Tracing an antibody Fv interface with bacterial topoisomerase II

The target was bacterial topoisomerase II, possibly just one domain of it: MARNQVIRFKLYLSYDQFLAVYQGIANTVNVRADDGRRIQFPASKIQRFLTKDGIQGYFEMELTPHNKFVAINRIA

The starting design was an antibody Fv: VH: EVQLVQSGAEVKKPGASVKVSCKASGYTITNYETYWVRQAPGQGLEWIGEIFLPLNFINFNEKFKSRATLTVDTSTSTAYLELSSLRSEDTAVYYCARQSIDNYWGQGTLVTVSS VL: DIQMTQSPSSLSASVGDRVTITCKASQNIYSALAWFQQKPGKAPKGLIYSASNLQSGVPSRFSGSGSGTDFTLTISSLQPEDFATYYCQQFWDDPLTFGQGTKVEIK

Backbone model:
């Protein structure tokens, strides 16, 4: 049975920066993961972490072996 | 089998430009970042920059930003680094690499800059 | 820029020895660190990604540990093919800096 993937990355966007991304044509976020890859995912996947201070943190994203989204959590 | 094959050694004079090629096989070049790194003789490794076409993302070490150009020709599966206004300090082996969990590197291209 | 400082700069060891190499980051980089092996005249080869994950095809005698600022590469039982220079590289912030390298030599 194949294991799910775990990808960690930082993300620091002000409130207005996040709104611009979320309302943009692609509505995607581009980040560098700890494994060195650049990854892109829908801004909606991190929307629940939005506060008045924007998106601020170090995150862990879990994917299936076939790159399907499972979960994302703020881990610092 | 994933393979990155680079162009041959070059000798250049100060002020010239060099264009190093990196032909990718065994994978779709647009699915991965291509990194460029150099190593001066007897020295450590220095990151030059990266290119990822799907996002139109090109990023450089600030040191090289004004002199370096990164491109990818998808029809030939080949990445290129062009470095202009060469100086003797640019003498190094230049490497391309695929940035991913399963990292792959080209064999290196020696560029010698001498007057 | 994030400075990566490796220790030691070089070491001598015998086949079968346990070898430990450290890498220290000038700021918290969480787990955004990789380890590479380079033999003379050859391109670097990836060993460890995200501080502790072994790359495919790399022998299990190699392991990585640490997070934050302090990282360790361990070779549990040194083999003849392991005499090389080892580098760490951080992926937290641009420019993606390398450590200065650690040369592992035959005793």
């Amino acid at each position: 049975m194949a294991r799910n993937q775990v990808i960690r990355f930082k993300l620091y966007l002000s409130y207005d920066q996040f709104l611009a991304v979320y309302q943009g044509i692609a509505n995607t976020v581009n980040v560098r993961a700890d494994d060195g890859r650049r990854i892109q995912f829908p801004a909606s996947k991190i929307q629940r972490f939005l506060t008045k201070d924007g998106i601020q943190g170090y995150f862990e994203m879990e994917l299936t072996p076939h790159n399907k989204f499972v979960a994302i959590n703020r881990i610092a | 089998e994933v393979q990155l094959v680079q162009s041959g050694a070059e000798v250049k004079k100060p002020g010239a430009s060099v264009k190093v090629s990196c032909k990718a096989s065994g994978y779709t070049i647009t699915n991965y970042e291509t990194y460029w790194v150099r190593q001066a003789p007897g020295q450590g490794l220095e990151w030059i920059g990266e290119i990822f076409l799907p996002l139109n993302f090109i990023n450089f070490n600030e040191k090289f930003k004004s002199r370096a150009t990164l491109t990818v020709d998808t029809s030939t599966s080949t990445a290129y680094l062009e470095l202009s206004s060469l100086r003797s300090e640019d003498t190094a082996v230049y490497y391309c690499a695929r940035q991913s969990i399963d990292n792959y590197w080209g064999q290196g291209t020696l560029v010698t800059v001498s007057s | 820029d994030i400075q990566m400082t490796q220790s030691p700069s070089s070491l001598s060891a015998s086949v079968g020895d346990r070898v430990t190499i450290t890498c220290k980051a000038s700021q918290n980089i969480y787990s955004a660190l990789a380890w590479f092996q380079q033999k003379p005249g050859k391109a670097p080869k990836g060993l460890i990604y995200s501080a502790s994950n072994l790359q495919s095809g790399v022998p299990s005698r190699f392991s990585g540990s640490g997070s934050g600022t302090d990282f360790t590469l361990t070779i549990s039982s040194l083999q003849p093919e392991d005499f090389a220079t080892y580098y760490c590289q951080q992926f937290w912030d641009d420019p993606l800096t390398f450590g200065q390298g650690t040369k592992v030599e035959i005793k």

Every structure here was predicted, and every verdict on binding was computed from those structures, not measured. Numbering runs sequentially along each chain, not by an antibody scheme. Binder residues are marked VH or VL, and unmarked residues are the target's.

The starting Fv sat across target strands and the loop holding Asp34 and Asp35. VH Glu50 formed a salt bridge with Arg32, while VH Glu33 and VH Phe57 lay against Arg38. VL Ala32, VL Tyr49, VL Ser50 and VH Ile101 surrounded the loop, and VL Tyr30, VL Trp92 and VL Asp93 covered the patch around Lys10 and Tyr58. Each candidate was built on the incumbent, the best design up to that point.

Candidate 1 swapped VL Ser31 to Ile and VL Phe91 to Ala. The serine, in CDR-L1, had grazed Asp34 and Tyr58, and the CDR-L3 ring had rested on Arg32 and Gly36. With both swaps in place, the binder appeared to roughly match the incumbent in predicted binding, and neither was kept. The isoleucine leaned on Asp34 and the alanine made only glancing contacts. Elsewhere, VH Gln99 met Arg37 and VL Asp94 paired with Arg38, perhaps offsetting the missing ring.

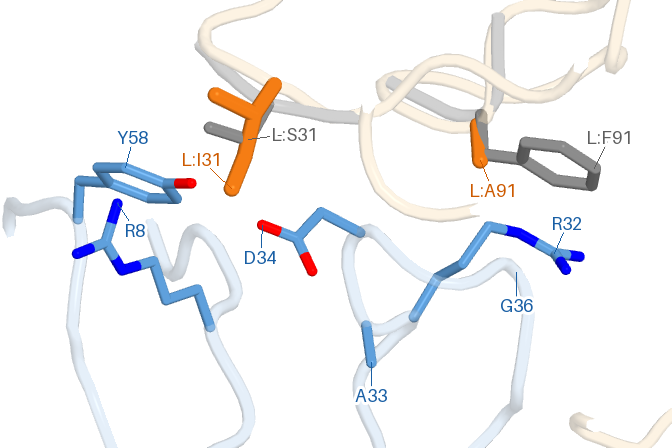
VL Phe91 to Ala and VL Ser31 to Ile near Arg32, Asp34 and Tyr58, with old side chains gray, new ones orange and target residues blue. In every panel, a dashed line is a polar contact in that particular model; the text goes by what most predictions agree on, which may be fewer bonds.

Candidate 2 swapped VH Glu50 to Gln and VL Ala32 to His. The CDR-H2 glutamate had paired with Arg32, and the CDR-L1 alanine had sat against Asp34. With these introduced, predicted affinity fell sharply. No reliable placement emerged. Glutamine keeps glutamate's shape without its charge, and histidine needs more room than alanine, so either a lost salt bridge or crowding could have been responsible.

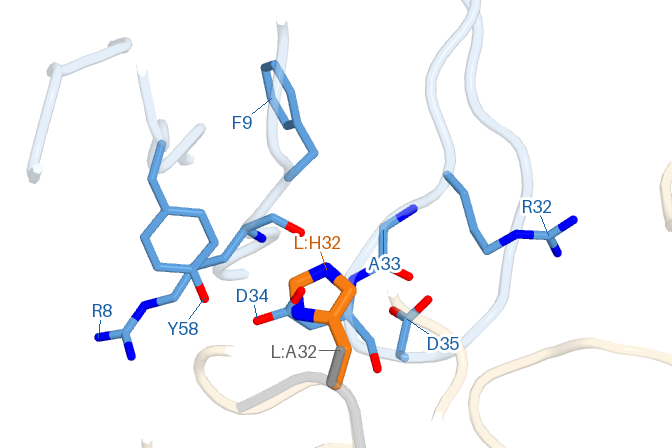
VL Ala32 to His near Asp34 and Asp35, overlaid on the earlier pose.

Candidate 3 swapped VL Tyr30 to Val and VL Phe91 to Tyr. The CDR-L1 tyrosine had covered Tyr58 and Ala76, and the phenylalanine had lain on Arg32 and Gly36. Against the incumbent, this was predicted to be a far poorer binder, with an uncertain position on the target. Valine may have been too short to reach Tyr58, or the added hydroxyl may have lacked room near Gly36.

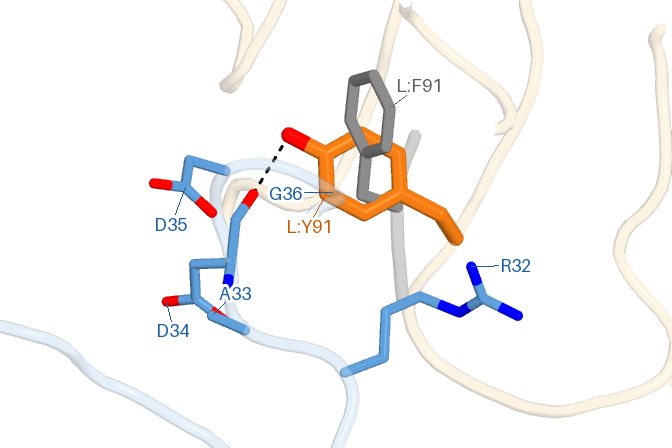
VL Phe91 to Tyr beside Arg32, Asp34 and Gly36.

Candidate 4 swapped VL Tyr30 to Phe and VL Trp92 to Glu. Both rings had touched Tyr58, and the CDR-L3 tryptophan had also lain along Lys10, hydrogen bonding to it through the binder's backbone. Predicted binding trailed the incumbent's badly, and the docking was unresolved. Phenylalanine drops only a hydroxyl, so losing the broad indole seemed the likelier cause, even though glutamate could in principle pair with lysine.

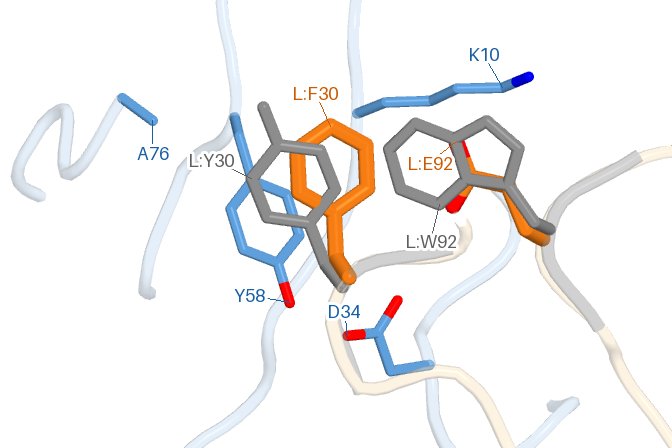
VL Trp92 to Glu and VL Tyr30 to Phe near Lys10 and Tyr58, overlaid on the earlier pose.

Candidate 5 swapped VH Asn59 to Ala and VL Trp92 to Tyr. The CDR-H2 asparagine had no consistent target contact, whereas the tryptophan had spanned Lys10 and Tyr58. The binder's modelled grip was loosened, and no dependable pose was found. A smaller ring may not have covered the same surface, although the asparagine could have mattered indirectly.

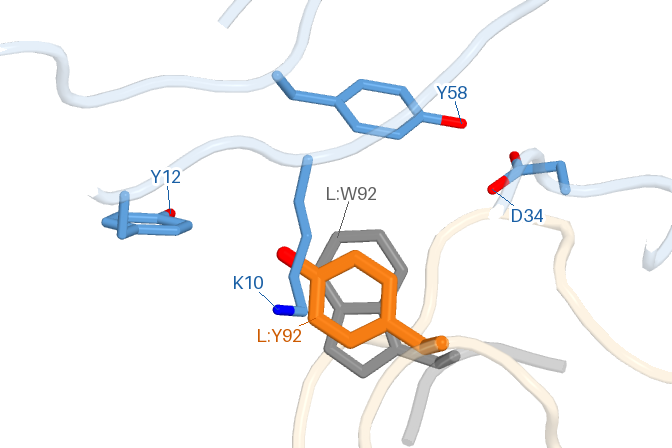
VL Trp92 to Tyr among Lys10, Tyr12 and Tyr58.

Candidate 6 swapped VH Leu55 to Glu and VL Phe91 to Ser. The CDR-H2 leucine had rested on Asn30 and Gln40, and the phenylalanine on Arg32 and Gly36. When these were introduced, the predicted complex was tighter, and this became the incumbent. The glutamate lay against Gln40 and hydrogen bonded to it, the serine bonded to the Asp34 backbone, and VL Asp94 gained a salt bridge with Arg38. These polar contacts plausibly helped, but neither swap could be credited alone.

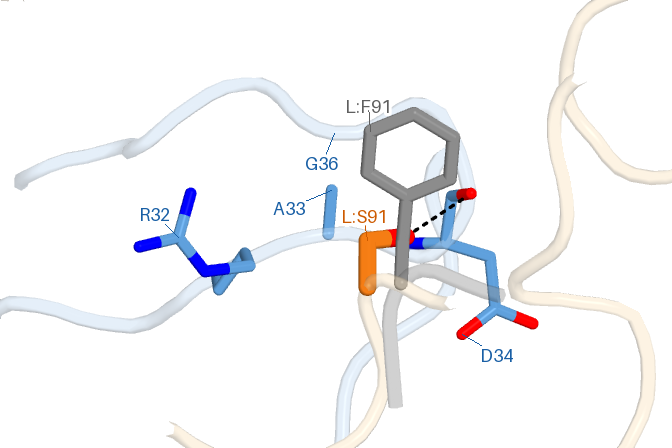
VL Phe91 to Ser beside Arg32, Ala33, Asp34 and Gly36.

Candidate 7 swapped VH Phe52 to Tyr and VL Ser91 to Gly. The CDR-H2 ring had skimmed Gln40, and the serine had bonded to the Asp34 backbone. With both in place, the binder appeared to underperform the incumbent in the prediction. The tyrosine found no lasting partner, and the glycine only brushed Arg32 and Ala33. Removing the side chain may have left a gap or made CDR-L3 too flexible, though the tyrosine could share the blame.

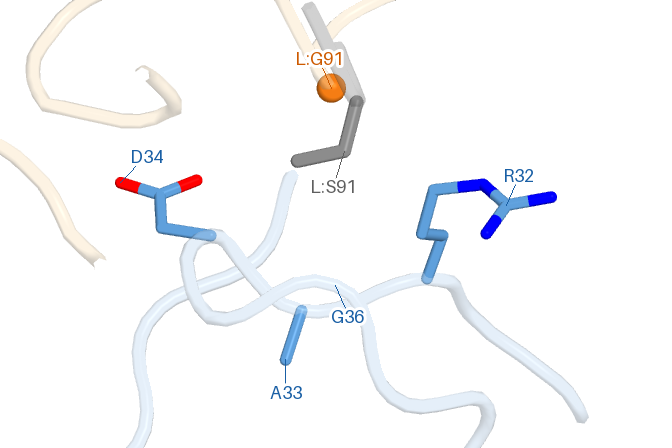
VL Ser91 to Gly near Arg32, Ala33 and Asp34.

Candidate 8 swapped VL Tyr30 to Ser and VL Ser50 to Gly. The tyrosine had leaned on Tyr58, and the CDR-L2 serine had hydrogen bonded to the Asp35 backbone. With these introduced, computed affinity dropped steeply, leaving no trustworthy pose. Both side chains shrank, probably giving up nonpolar cover and a polar anchor at once.

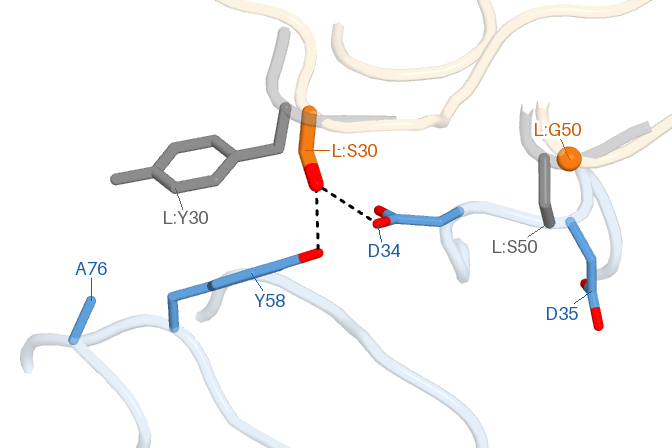
VL Tyr30 to Ser and VL Ser50 to Gly near Asp35 and Tyr58.

Candidate 9 swapped VL Tyr30 to Met and VL Ser31 to Gln. The tyrosine had lain on Tyr58, and the serine had only grazed Asp34 and Tyr58. Against the incumbent, the pair was predicted to leave binding about unchanged, and it was not carried forward. Methionine kept the Tyr58 contact, and glutamine hydrogen bonded to Arg8. A long nonpolar chain could apparently stand in for the ring, at least alongside that new bond.

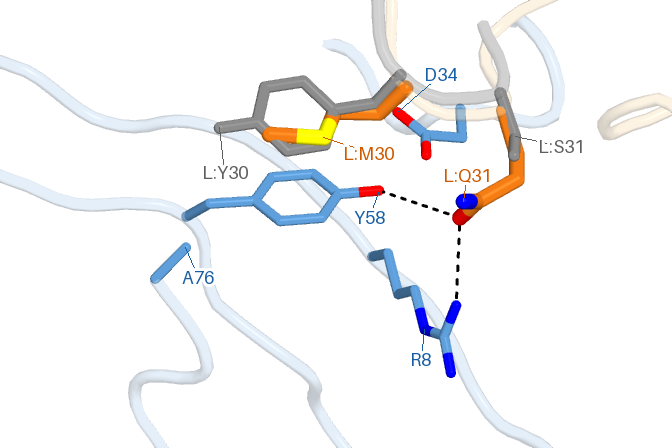
VL Tyr30 to Met and VL Ser31 to Gln near Arg8 and Tyr58.

Candidate 10 swapped VH Pro54 to Lys and VL Ser91 to Ala. The CDR-H2 proline had made no regular target contact, and the serine had bonded to the Asp34 backbone. Predicted binding surpassed the incumbent's, and this candidate took its place. The lysine also stayed clear of the target and the alanine touched it only lightly, so their own contacts did not explain the gain. VH Phe52 now lay on Arg38, perhaps because removing the proline let CDR-H2 settle differently.

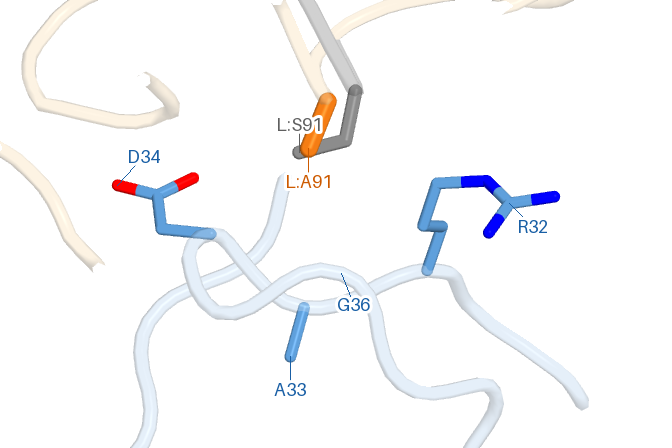
VL Ser91 to Ala beside Arg32, Ala33, Asp34 and Gly36.

Candidate 11 swapped VL Asp93 to Gly and VL Leu96 to Ile, both in CDR-L3. The aspartate had formed a salt bridge with Lys10, and the leucine had pressed against Arg32. The predicted grip was greatly loosened. Isoleucine still met Arg32, but glycine scarcely reached Lys10, which made the lost charge pair the likelier cause.

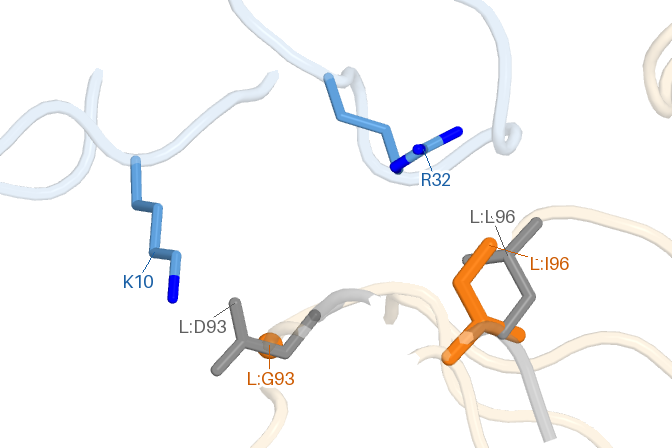
VL Leu96 to Ile and VL Asp93 to Gly with Arg32 and Lys10.

Candidate 12 swapped VH Phe52 to Val and VL Leu96 to Arg. The ring had rested on Arg38 and the leucine on Arg32. When these were introduced, the modelled complex was much weaker and its arrangement uncertain. The new arginine would have put positive charge beside Arg32, while valine offered Arg38 no flat face to lie against.

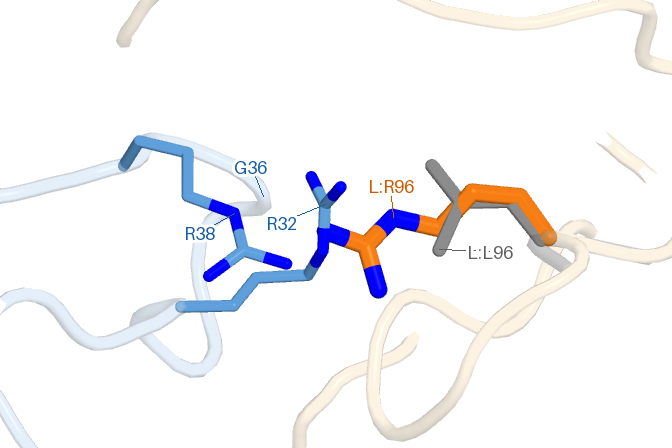
VL Leu96 to Arg near Arg32 and Arg38, overlaid on the earlier pose.

Candidate 13 swapped VH Phe57 to Gln and VL Asp94 to Gln. The CDR-H2 ring had lain against Arg38, and the CDR-L3 aspartate had by now bridged Arg32 and Arg38. With both in place, the binder appeared to fall far short of the incumbent in predicted binding. It found no convincing pose, perhaps because neutral amides replaced both a ring and a countercharge around Arg38.

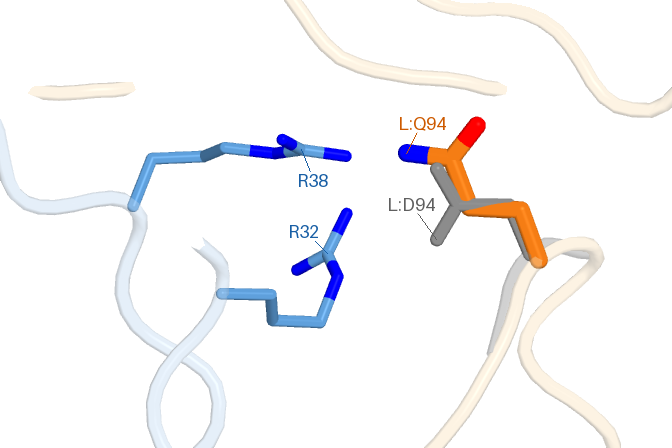
VL Asp94 to Gln near Arg32 and Arg38, overlaid on the earlier pose.

Candidate 14 swapped VH Phe52 to Trp and VL Asp93 to Arg. The phenylalanine had touched Arg38, and the aspartate had paired with Lys10. With these introduced, expected affinity fell heavily, and the binder could not be placed with confidence. Reversing the charge beside Lys10 probably turned attraction into repulsion, and the larger ring may also have fitted poorly.

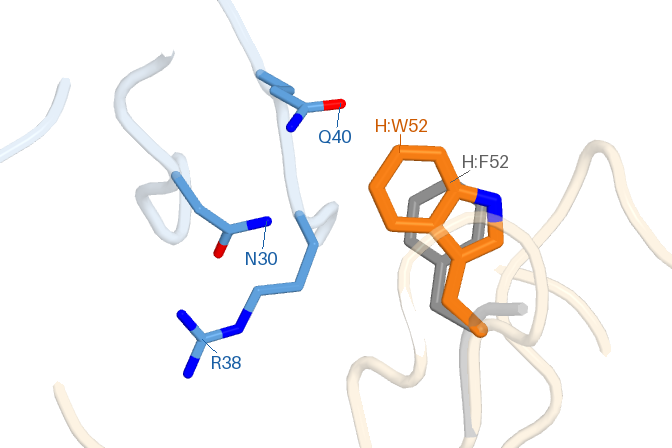
VH Phe52 to Trp near Asn30, Arg38 and Gln40, overlaid on the earlier pose.

Candidate 15 swapped VH Glu55 back to Leu and VH Ile101 to Leu. The glutamate had been hydrogen bonding to Asn30 and resting on Gln40, and the CDR-H3 isoleucine had touched Asp35 and Arg37. Against the incumbent, this was predicted to be a better binder, and it became the new incumbent. VH Leu55 lay on Arg38 and Gln40, while VH Leu101 kept its predecessor's partners. VH Phe57 gained contact with Asn30, and VH Glu33 no longer lay on Arg38. A snugger nonpolar fit may have helped, but VH position 55 had now changed in both directions within improved pairs, so its preference remained unclear.

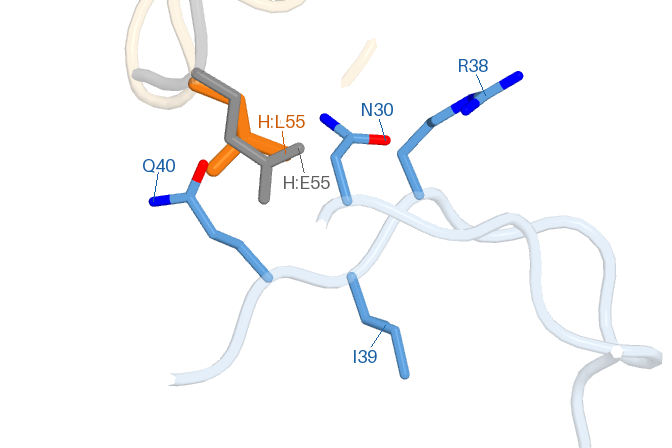
VH Glu55 to Leu beside Asn30, Arg38 and Gln40.

Candidate 16 swapped VH Glu50 to Arg and VH Ser100 to Phe. The glutamate had paired with Arg32 and Arg38, and the CDR-H3 serine had just brushed Arg37. Computed binding lagged far behind the incumbent's, with no settled pose. An arginine facing the target's arginines would probably be repelled, and the bulky ring may have added crowding.

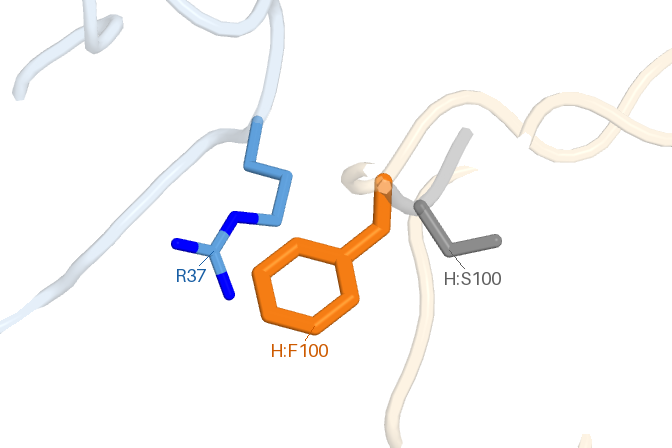
VH Ser100 to Phe near Arg37, overlaid on the earlier pose.

Candidate 17 swapped VH Phe57 to Tyr and VL Asp94 to Asn. The ring had covered Asn30 and Arg38, and the aspartate had bridged Arg32 and Arg38. The predicted grip was severely loosened, and the pose was in doubt. Both swaps roughly preserved shape, which pointed toward the lost negative charge, although the new hydroxyl could not be ruled out.

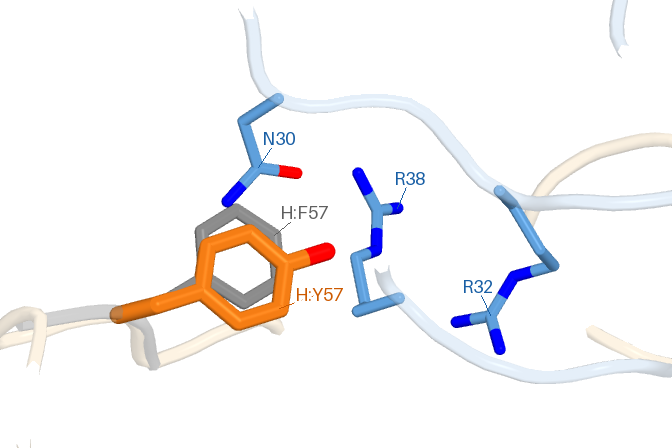
VH Phe57 to Tyr near Asn30, Arg32 and Arg38, overlaid on the earlier pose.

Candidate 18 swapped VH Phe57 to Asp and VL Leu96 to Tyr. The phenylalanine had rested on Asn30 and Arg38, and the leucine on Arg32. When these were introduced, the predicted complex was far weaker and lacked a credible arrangement. An acid near Arg38 may have been no substitute for the ring, or tyrosine may have been too large beside Arg32.

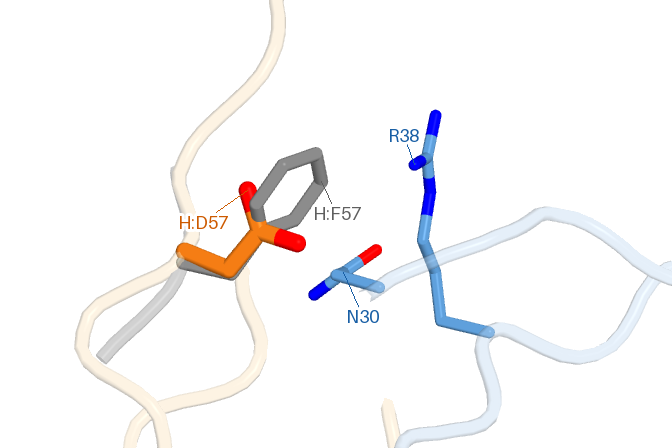
VH Phe57 to Asp near Asn30 and Arg38, overlaid on the earlier pose.

The best design overall was candidate 15: VH: EVQLVQSGAEVKKPGASVKVSCKASGYTITNYETYWVRQAPGQGLEWIGEIFLKLNFINFNEKFKSRATLTVDTSTSTAYLELSSLRSEDTAVYYCARQSLDNYWGQGTLVTVSS VL: DIQMTQSPSSLSASVGDRVTITCKASQNIYSALAWFQQKPGKAPKGLIYSASNLQSGVPSRFSGSGSGTDFTLTISSLQPEDFATYYCQQAWDDPLTFGQGTKVEIK

It differed from the start by VH Pro54 to Lys, VH Ile101 to Leu and VL Phe91 to Ala. It was predicted to bind far better than the start, with a confidently modelled interface.

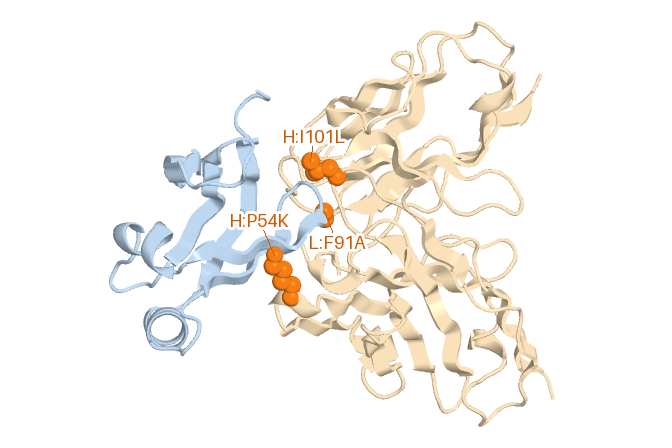
The whole final complex, with the target pale blue, the binder pale orange and side chains that differ from the start as orange spheres.

Because swaps always came in pairs, preferences at single positions remained inferences. The predictions favored acids facing the target's basic residues: VH Glu50 and VL Asp94 at Arg32 and Arg38, joined by VH Glu33 at Arg32, and VL Asp93 at Lys10. Around those charges they favored nonpolar cover, with phenylalanine at VH 52 and 57 over Arg38, leucine at VL 96 against Arg32, tryptophan at VL 92 across Lys10 and Tyr58, and tyrosine or methionine at VL 30.

Near the Asp34 and Asp35 loop, they favored compact residues, namely alanine or serine at VL 91, alanine at VL 32 and serine at VL 50, with VL Tyr49 and VH Leu101 resting on Asp35. The changes to avoid, as the predictions had it, were neutralizing or reversing the acids at VH 50, VL 93 and VL 94, shrinking the aromatic cover to short side chains, and putting extra bulk or positive charge beside Arg32.